# Substitutions in a nanobody against an HPF/RaiA family protein

The target is an HPF/RaiA family ribosome-associated protein from Aurantimonas.

Target sequence: MDIEIRTDSNIDGDADMVDKAKNEVEKSLGRFDAHVTSIHIHFSDASAGKEGLEDIQCMIEARMEGRKPEAVTEKASTTDNALSSAIGKMRRLLDSEIGKMRDAR

Starting nanobody, numbered sequentially along the chain: QVQLVESGGGLVQAGGSLRLSCAASGSISGIKLKGWYRQAPGKERELVAAITNRGSTYYADSVKGRFTISRDNAKNTVYLQMNSLKPEDTAVYYCNFNESYVYIIRGEPDGYWGKGTPVTVSS

Predicted structure:
């Protein structure tokens, strides 16, 4: 599966963030490679310039051939935490959606 | 509108070094991310290294510790210093300038591309 990582301009897109995102996708979502063609991760500022308690948003979109993309969004105070939450949510979603495909065959 | 020209490629023995340059013409004030991609025959283009407008750097695992990306903002130029070259580094190397922080690990982001500079590493 292909991996794309994007941040908004006011969020630092450094090597640690990219390496962690790549590693988390491979570790937690890699088993879906037969169904998922690409993973798109987008970090954005969730605060709209306000108080920053959960001011980082991580959106993950999984694209599968022949299906609508699946998307999840999580918020946290750091990119690491927003990523970890979003990865967990996507993993659970893909487990469920791919399980439905097996049951429906 | 931005035009990019790579230079510095060529034939080199394994263990050798090369320095690639990517010179930009036109306005680069909106560019957030400058990067080097490479494409070996029959393979997808892959991200090798990138540098943000804030100076943060990214390196692919296969090149960490051997390659260094740098920039000279006064000359609108980005460099890739490639040391300890291996035959598996043989590819056409492309620079990419992007107005967004977009990292495509395998594939081709949008933005501005050079025509590429070939690098061959012989054993």
């Amino acid at each position: 599966m292909d991996i794309e990582i994007r941040t908004d301009s006011n969020i630092d897109g450094d090597a640690d963030m990219v390496d962690k995102a790549k590693n988390e996708v491979e570790k937690s979502l890699g088993r879906f490679d037969a169904h998922v063609t690409s993973i798109h991760i987008h970090f954005s500022d969730a605060s709209a310039g306000k108080e920053g308690l959960e001011d980082i948003q991580c959106m993950i979109e999984a694209r599968m051939e022949g299906r609508k993309p699946e998307a999840v969004t999580e918020k946290a105070s750091t990119t690491d935490n927003a990523l970890s939450s979003a990865i967990g949510k996507m993993r659970r979603l893909l487990d469920s959606e791919i399980g439905k495909m097996r049951d429906a065959r | 509108q931005v035009q990019l020209v790579e230079s510095g490629g060529g034939l080199v023995q394994a263990g050798g070094s090369l320095r690639l340059s990517c010179a930009a013409s036109g306005s680069i004030s909106g560019i957030k991310l400058k990067g080097w991609y490479r494409q070996a025959p029959g393979k997808e283009r892959e991200l090798v290294a990138a540098i943000t407008n804030r100076g943060s750097t990214y390196y692919a695992d296969s090149v960490k510790g051997r390659f260094t990306i740098s920039r000279d903002n006064a000359k609108n130029t980005v460099y890739l210093q490639m040391n300890s070259l291996k035959p598996e580094d043989t590819a056409v190397y492309y620079c990419n300038f992007n107005e967004s922080y977009v990292y495509i690990i395998r594939g081709e982001p949008d933005g501005y591309w050079g025509k590429g500079t070939p690098v061959t590493v012989s054993s």

All structures and effects on binding described here come from computation, not from experiment.

## Trial 1: Val102His and Arg106Tyr

Together, Val102His and Arg106Tyr in CDR3 are predicted to destabilize the complex severely. In the reference, which is the best design so far and initially the starting nanobody, Val102 rests against target Arg6, while Arg106 only grazes target Asp2. The variant cannot be placed reliably on the target, so its contacts are unknown, and neither substitution can be singled out.

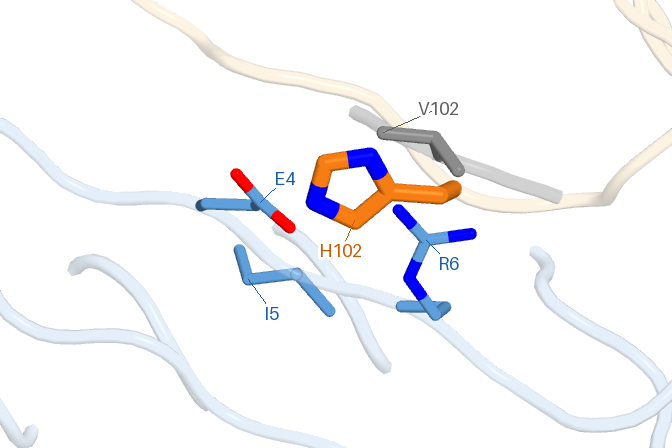
Val102His overlaid on the reference pose near target Glu4, Ile5 and Arg6, with the old side chain gray, the new one orange and target residues blue. In every panel, a dashed line is a polar contact in that particular model; only those that persist from model to model count as bonds in the text.

## Trial 2: Lys34Met

Lys34Met leaves predicted binding essentially unchanged. Neither side chain at this CDR1 position makes a lasting contact with the target, which probably explains why the positive charge is dispensable. The reference keeps lysine.

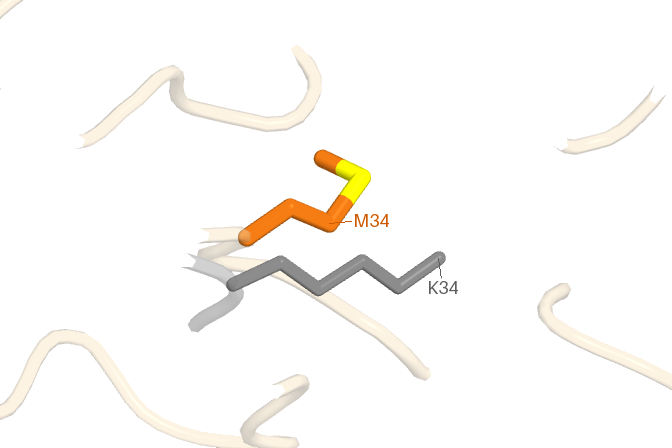
Lys34Met, with no target residue near enough to be drawn.

## Trial 3: Tyr103Trp

With Tyr103Trp in CDR3, the nanobody is predicted to bind about as well as the reference. Tyr103 pairs its backbone with target Ile5, hydrogen-bonds to the backbone of target Gly13 and lies against Val18 in the target's helix. Tryptophan keeps the pairing and the Val18 contact, loses the Gly13 bond and adds packing against Ile5. Binder Ser56 also switches from packing against target Asp14 to hydrogen bonding with it. A larger aromatic ring seems to fit, but offers no net gain and is not retained.

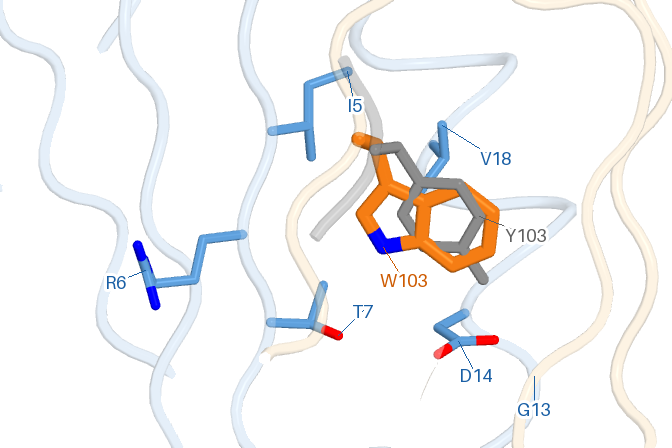
Tyr103Trp among target Ile5, Gly13, Asp14 and Val18.

## Trial 4: Tyr58Gln and Tyr59Lys

The CDR2 pair Tyr58Gln and Tyr59Lys yields a much poorer predicted binder. In the reference, Tyr58 covers Ala15 and Val18 on the target's helix, whereas Tyr59 hardly reaches target Asp19. No dependable pose emerges for the variant. Removing a ring from a nonpolar patch is a plausible cause, although the two effects cannot be separated.

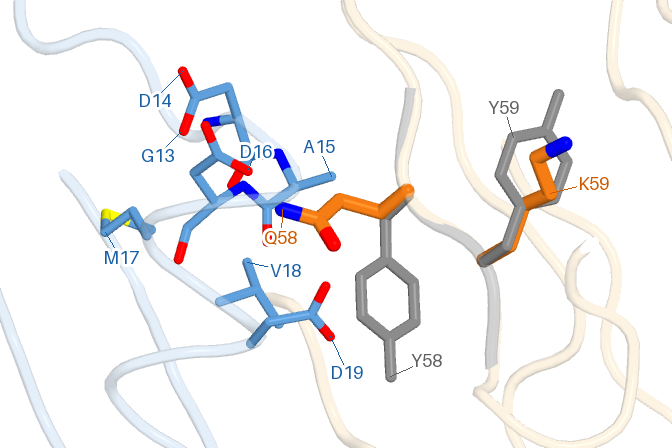
Tyr58Gln and Tyr59Lys overlaid on the reference pose near target Ala15, Val18 and Asp19.

## Trial 5: Tyr101His and Val102Thr

Combining Tyr101His and Val102Thr in CDR3 has little effect on predicted stability. Histidine preserves the tyrosine's backbone hydrogen bond with target Thr7 and adds contact with target Gly13. Threonine leans on target Glu4 where valine touched Arg6, and binder Ser56 loses its packing against target Asp14. Keeping a ring at 101 and a β-branched residue at 102 may be enough to preserve the strand pairing. The reference stays as it is.

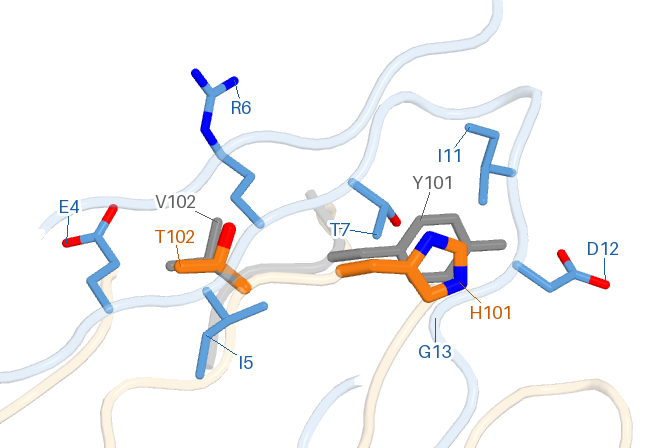
Tyr101His and Val102Thr beside target Glu4, Arg6, Thr7 and Gly13.

## Trial 6: Tyr103Arg

Tyr103Arg is predicted to bind worse than the reference. The tyrosine links target Ile5, Gly13 and Val18, but the arginine variant has no well-defined binding mode. A flexible, charged side chain is probably a poor replacement for a ring beside the nonpolar Val18.

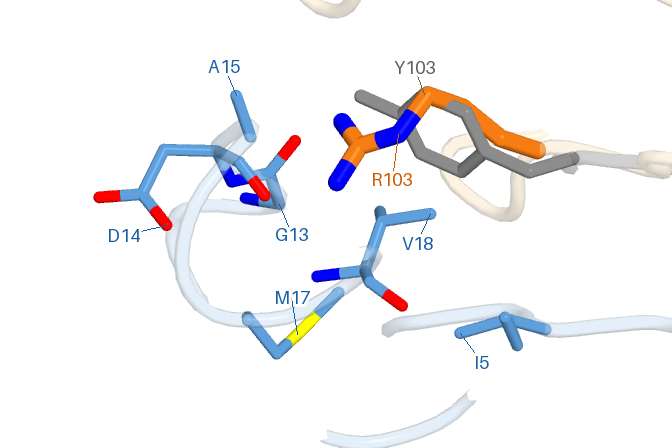
Tyr103Arg overlaid on the reference pose near target Ile5, Gly13 and Val18.

## Trial 7: Tyr58Glu

On its own, Tyr58Glu is predicted to destabilize the complex greatly, and no convincing pose is found. Glutamate offers little nonpolar surface to target Ala15 and Val18, and it would bring negative charge toward target Asp14 and Asp19. Either could contribute, and the single substitution shows that position 58 is sensitive in its own right.

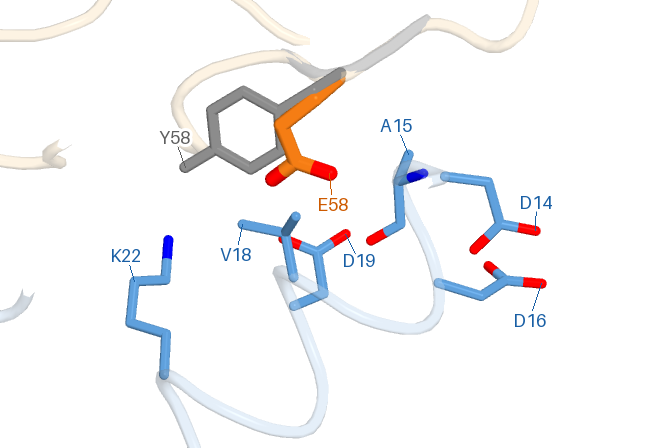
Tyr58Glu overlaid on the reference pose near target Asp14, Ala15, Val18 and Asp19.

## Trial 8: Tyr59Phe and Ser100Glu

Tyr59Phe in CDR2 and Ser100Glu in CDR3 together give a better predicted binder. Phenylalanine, like the tyrosine before it, only brushes target Asp19. Ser100 scarcely reaches target Arg6, whereas the longer, negatively charged glutamate forms a salt bridge with it. That bridge is the likelier source of the gain, though neither substitution is tested alone. Both enter the new reference.

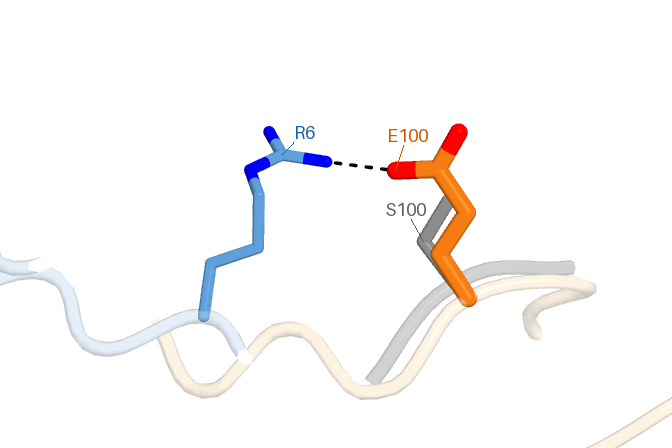
Ser100Glu beside target Arg6.

## Trial 9: Arg106Lys

Predicted binding is about the same after Arg106Lys. In the current reference, Arg106 hydrogen-bonds to the backbone of target Met1 and forms a salt bridge with target Asp2. Lysine makes only glancing contact with target Asp2 and Ile3. Since losing both interactions costs so little, these bonds at the target's N-terminus may contribute little. Arginine stays.

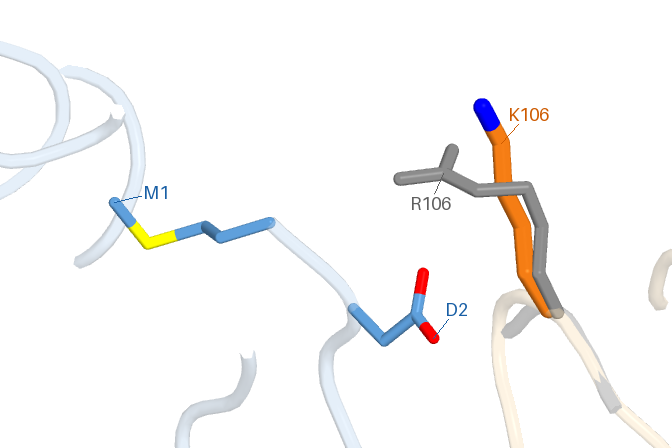
Arg106Lys beside target Met1 and Asp2.

## Trial 10: Ile104Thr

Ile104Thr in CDR3 is predicted to stabilize the complex. Isoleucine merely packs against Glu4 on the target's strand, while threonine hydrogen-bonds to it. Threonine keeps the β-branching that favors an extended backbone, and its hydroxyl is presumably a better neighbor for a carboxylate than a hydrocarbon is. This design becomes the reference.

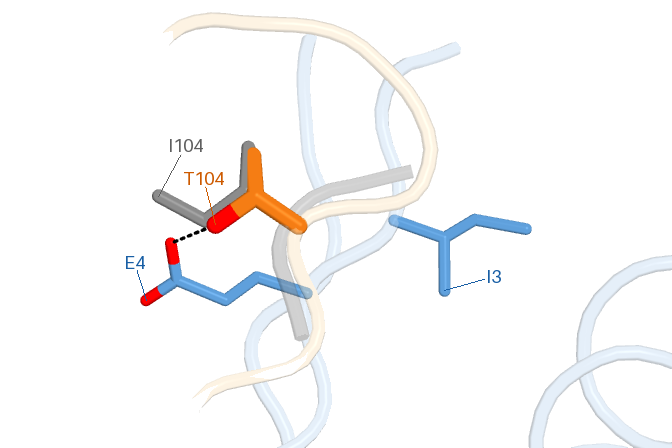
Ile104Thr beside target Ile3 and Glu4.

## Trial 11: Ile105Leu

Ile105Leu in CDR3 makes no appreciable difference to predicted binding. Both isomers pair their backbone with target Ile3 and pack against target Ile3, Ile5 and Lys22. The exact branching of the side chain appears unimportant here, and the reference is unchanged.

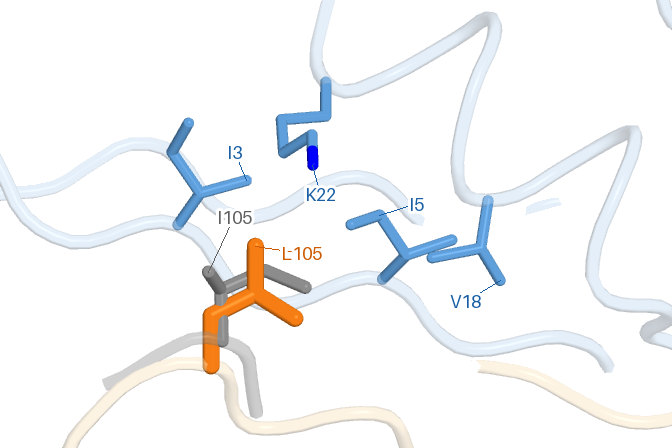
Ile105Leu among target Ile3, Ile5, Val18 and Lys22.

## Trial 12: Tyr101Asp and Thr104Asn

A nanobody carrying Tyr101Asp and Thr104Asn is predicted to bind far worse. Aspartate keeps the backbone bond with target Thr7 but loses the tyrosine's packing against target Ser9. Asparagine touches target Glu4 without the threonine's hydrogen bond. A new salt bridge between binder Arg106 and target Glu26 does not make up the difference. Either substitution, or both, could be responsible.

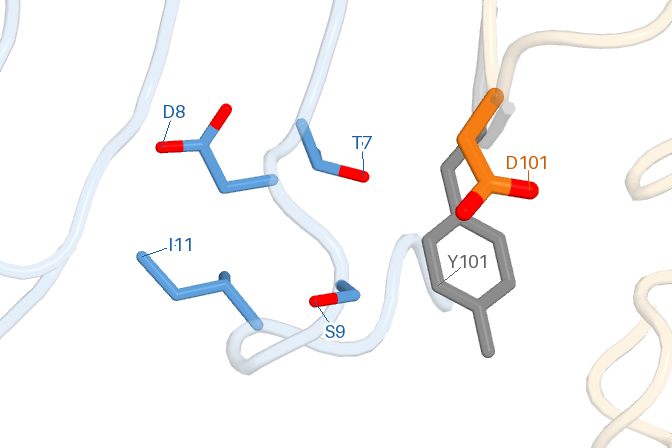
Tyr101Asp beside target Thr7, Asp8, Ser9 and Ile11.

## Trial 13: Tyr103Leu

Tyr103Leu produces a much poorer predicted binder. The reference tyrosine pairs with target Ile5 and packs against target Val18, while the leucine variant has no trustworthy pose. Hydrophobicity alone is apparently insufficient. With tryptophan tolerated and arginine not, the site seems to need a broad aromatic ring.

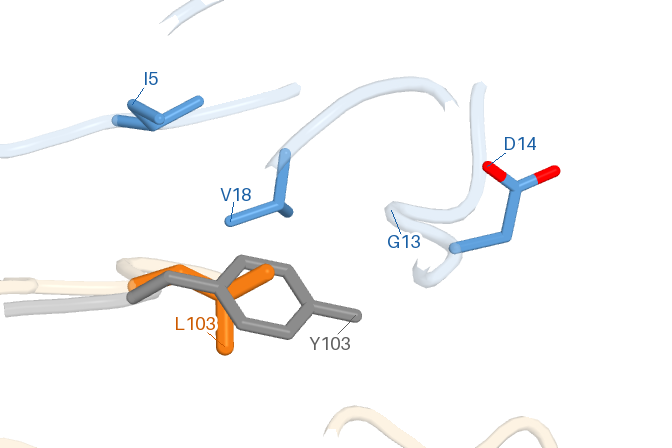
Tyr103Leu near target Ile5, Gly13, Asp14 and Val18.

## Trial 14: Tyr58Glu and Tyr103Phe

Pairing Tyr58Glu with Tyr103Phe is predicted to destabilize the complex sharply. Both original tyrosines touch target Val18, and the variant's position on the target is uncertain. Tyr58Glu already caused a large predicted loss by itself, so this trial cannot tell us whether phenylalanine would serve at 103.

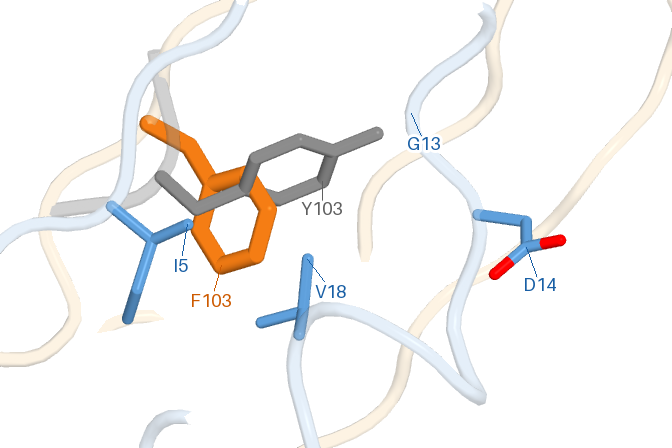
Tyr103Phe overlaid on the reference pose near target Ile5, Gly13 and Val18.

## Trial 15: Arg54Met

After Arg54Met in CDR2, the nanobody is predicted to bind much worse. Arg54 lies against Asp12 in the target's loop, and the methionine variant yields no reliable pose. That modest contact does not fully explain so large an effect, but positive charge may matter opposite this acidic loop.

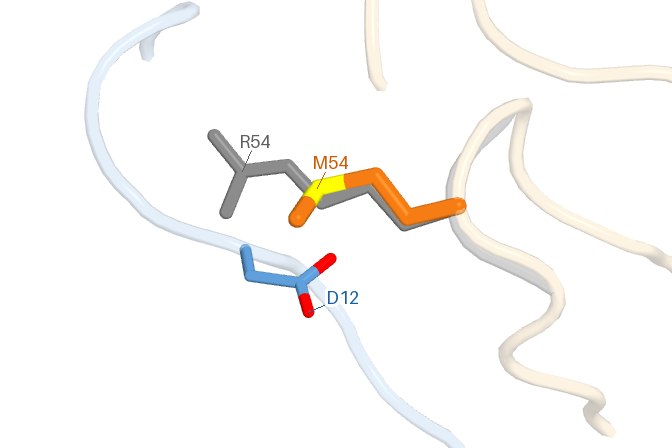
Arg54Met overlaid on the reference pose near target Asp12.

## Trial 16: Tyr103Arg

Made in the current reference, Tyr103Arg gives a far poorer predicted binder, a larger loss than in trial 6. The tyrosine's contacts with target Ile5 and Val18 again give way to an uncertain pose. The substitutions adopted since then evidently do not relieve the need for a ring.

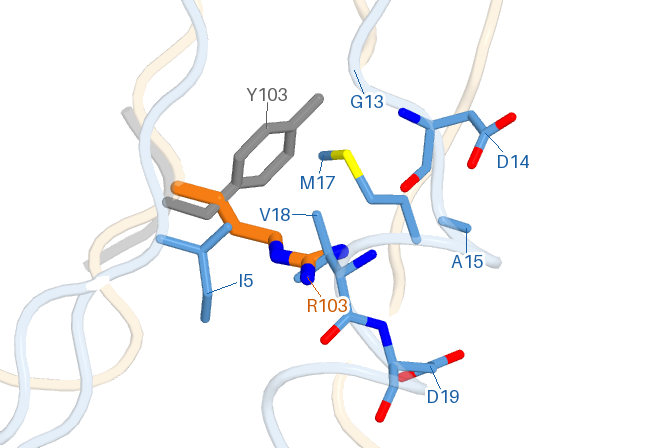
Tyr103Arg overlaid on the reference pose near target Ile5, Gly13, Val18 and Asp19.

## Trial 17: Tyr101Asp

Tyr101Asp alone is predicted to destabilize the complex strongly. Tyr101 pairs with target Thr7 and rests on target Ser9, but the variant cannot be positioned with confidence. Aspartate removes the ring and would place negative charge near target Asp8 and Asp12, both plausible penalties. This substitution could account for the loss in trial 12, leaving the effect of Thr104Asn unresolved.

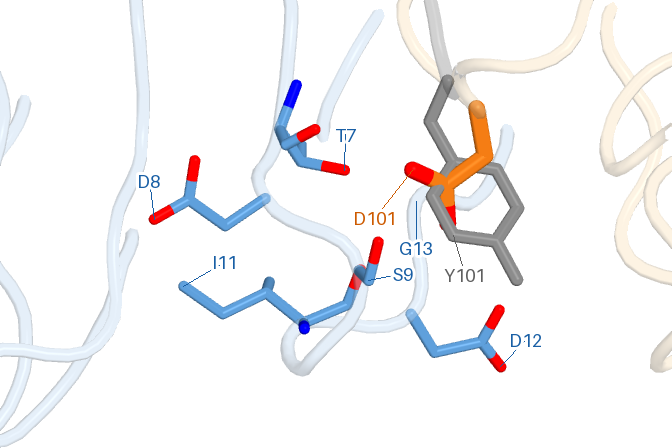
Tyr101Asp overlaid on the reference pose near target Thr7, Asp8, Ser9 and Asp12.

## Trial 18: Tyr101Arg and Arg106Ile

The combination of Tyr101Arg and Arg106Ile is predicted to bind far worse than the reference. It replaces both the ring on target Ser9 and the arginine that bonds to the backbone of target Met1, and no credible pose results. A need for a ring at 101 would fit the histidine and aspartate results, but Arg106Ile may also contribute.

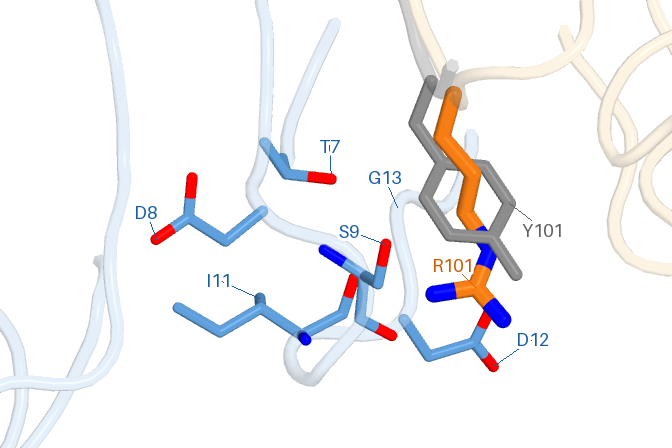
Tyr101Arg overlaid on the reference pose near target Thr7, Asp8, Ser9 and Asp12.

## Trial 19: Ile105Glu

With Ile105Glu, the nanobody is a better predicted binder. Glutamate keeps the isoleucine's backbone pairing and packing with target Ile3, and adds another hydrogen bond to that residue's backbone. It gives up packing against target Ile5 and, instead of simply leaning on target Lys22, forms a salt bridge with it. These polar gains appear to outweigh the like charge of nearby target Asp2.

The interface also shifts elsewhere. Binder Ser56 gains a hydrogen bond to the backbone of target Ala15, and binder Tyr101 gains packing against target Asp12 and Gly13. Binder Arg54 no longer packs against target Asp12, and target Asp19 loses both its salt bridge with framework Lys64 and its unfavorable proximity to framework Asp61. The gain may therefore not be entirely local. The substitution is retained.

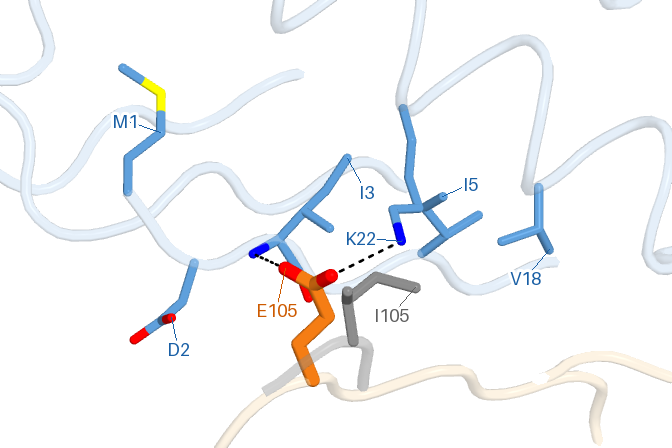
Ile105Glu among target Asp2, Ile3, Ile5 and Lys22.

## The final design

The best design overall carries Tyr59Phe, Ser100Glu, Ile104Thr and Ile105Glu. It is predicted to bind far better than the starting nanobody, and its interface is modelled with confidence.

Final sequence: QVQLVESGGGLVQAGGSLRLSCAASGSISGIKLKGWYRQAPGKERELVAAITNRGSTYFADSVKGRFTISRDNAKNTVYLQMNSLKPEDTAVYYCNFNEEYVYTERGEPDGYWGKGTPVTVSS

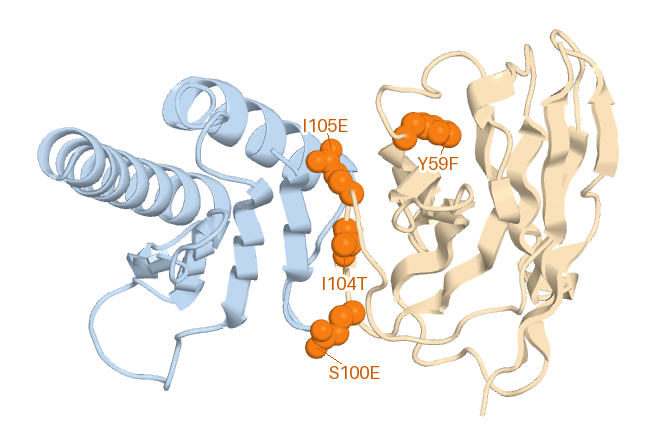
The final complex, with the target pale blue, the binder pale orange and side chains that differ from the start shown as orange spheres.

## What this target wants from a binder

The predictions favor a CDR3 that runs along the target's N-terminal strand, with binder positions 101, 103 and 105 pairing backbone to backbone with target Thr7, Ile5 and Ile3. They also favor aromatic rings at three binder positions. Tyr58, and tyrosine or tryptophan at 103, cover target Val18. Tyr101 lies against the target's loop at Ile11, Asp12 and Gly13, and histidine is tolerated there when accompanied by Val102Thr.

Around this core, the predictions reward polar side chains matched to the target's charges: Glu105 for Lys22, Thr104 for Glu4 and probably Glu100 for Arg6. Binder Arg54, which forms a salt bridge with target Asp12 in the final model, is best kept. Binder positions 34 and 106 accept methionine and lysine, respectively, without predicted benefit.

The substitutions to avoid, according to the predictions, are glutamate at 58, aspartate at 101, leucine or arginine at 103, and methionine at 54. Negative charge appears useful where it meets a target lysine or arginine, and costly where it displaces a ring.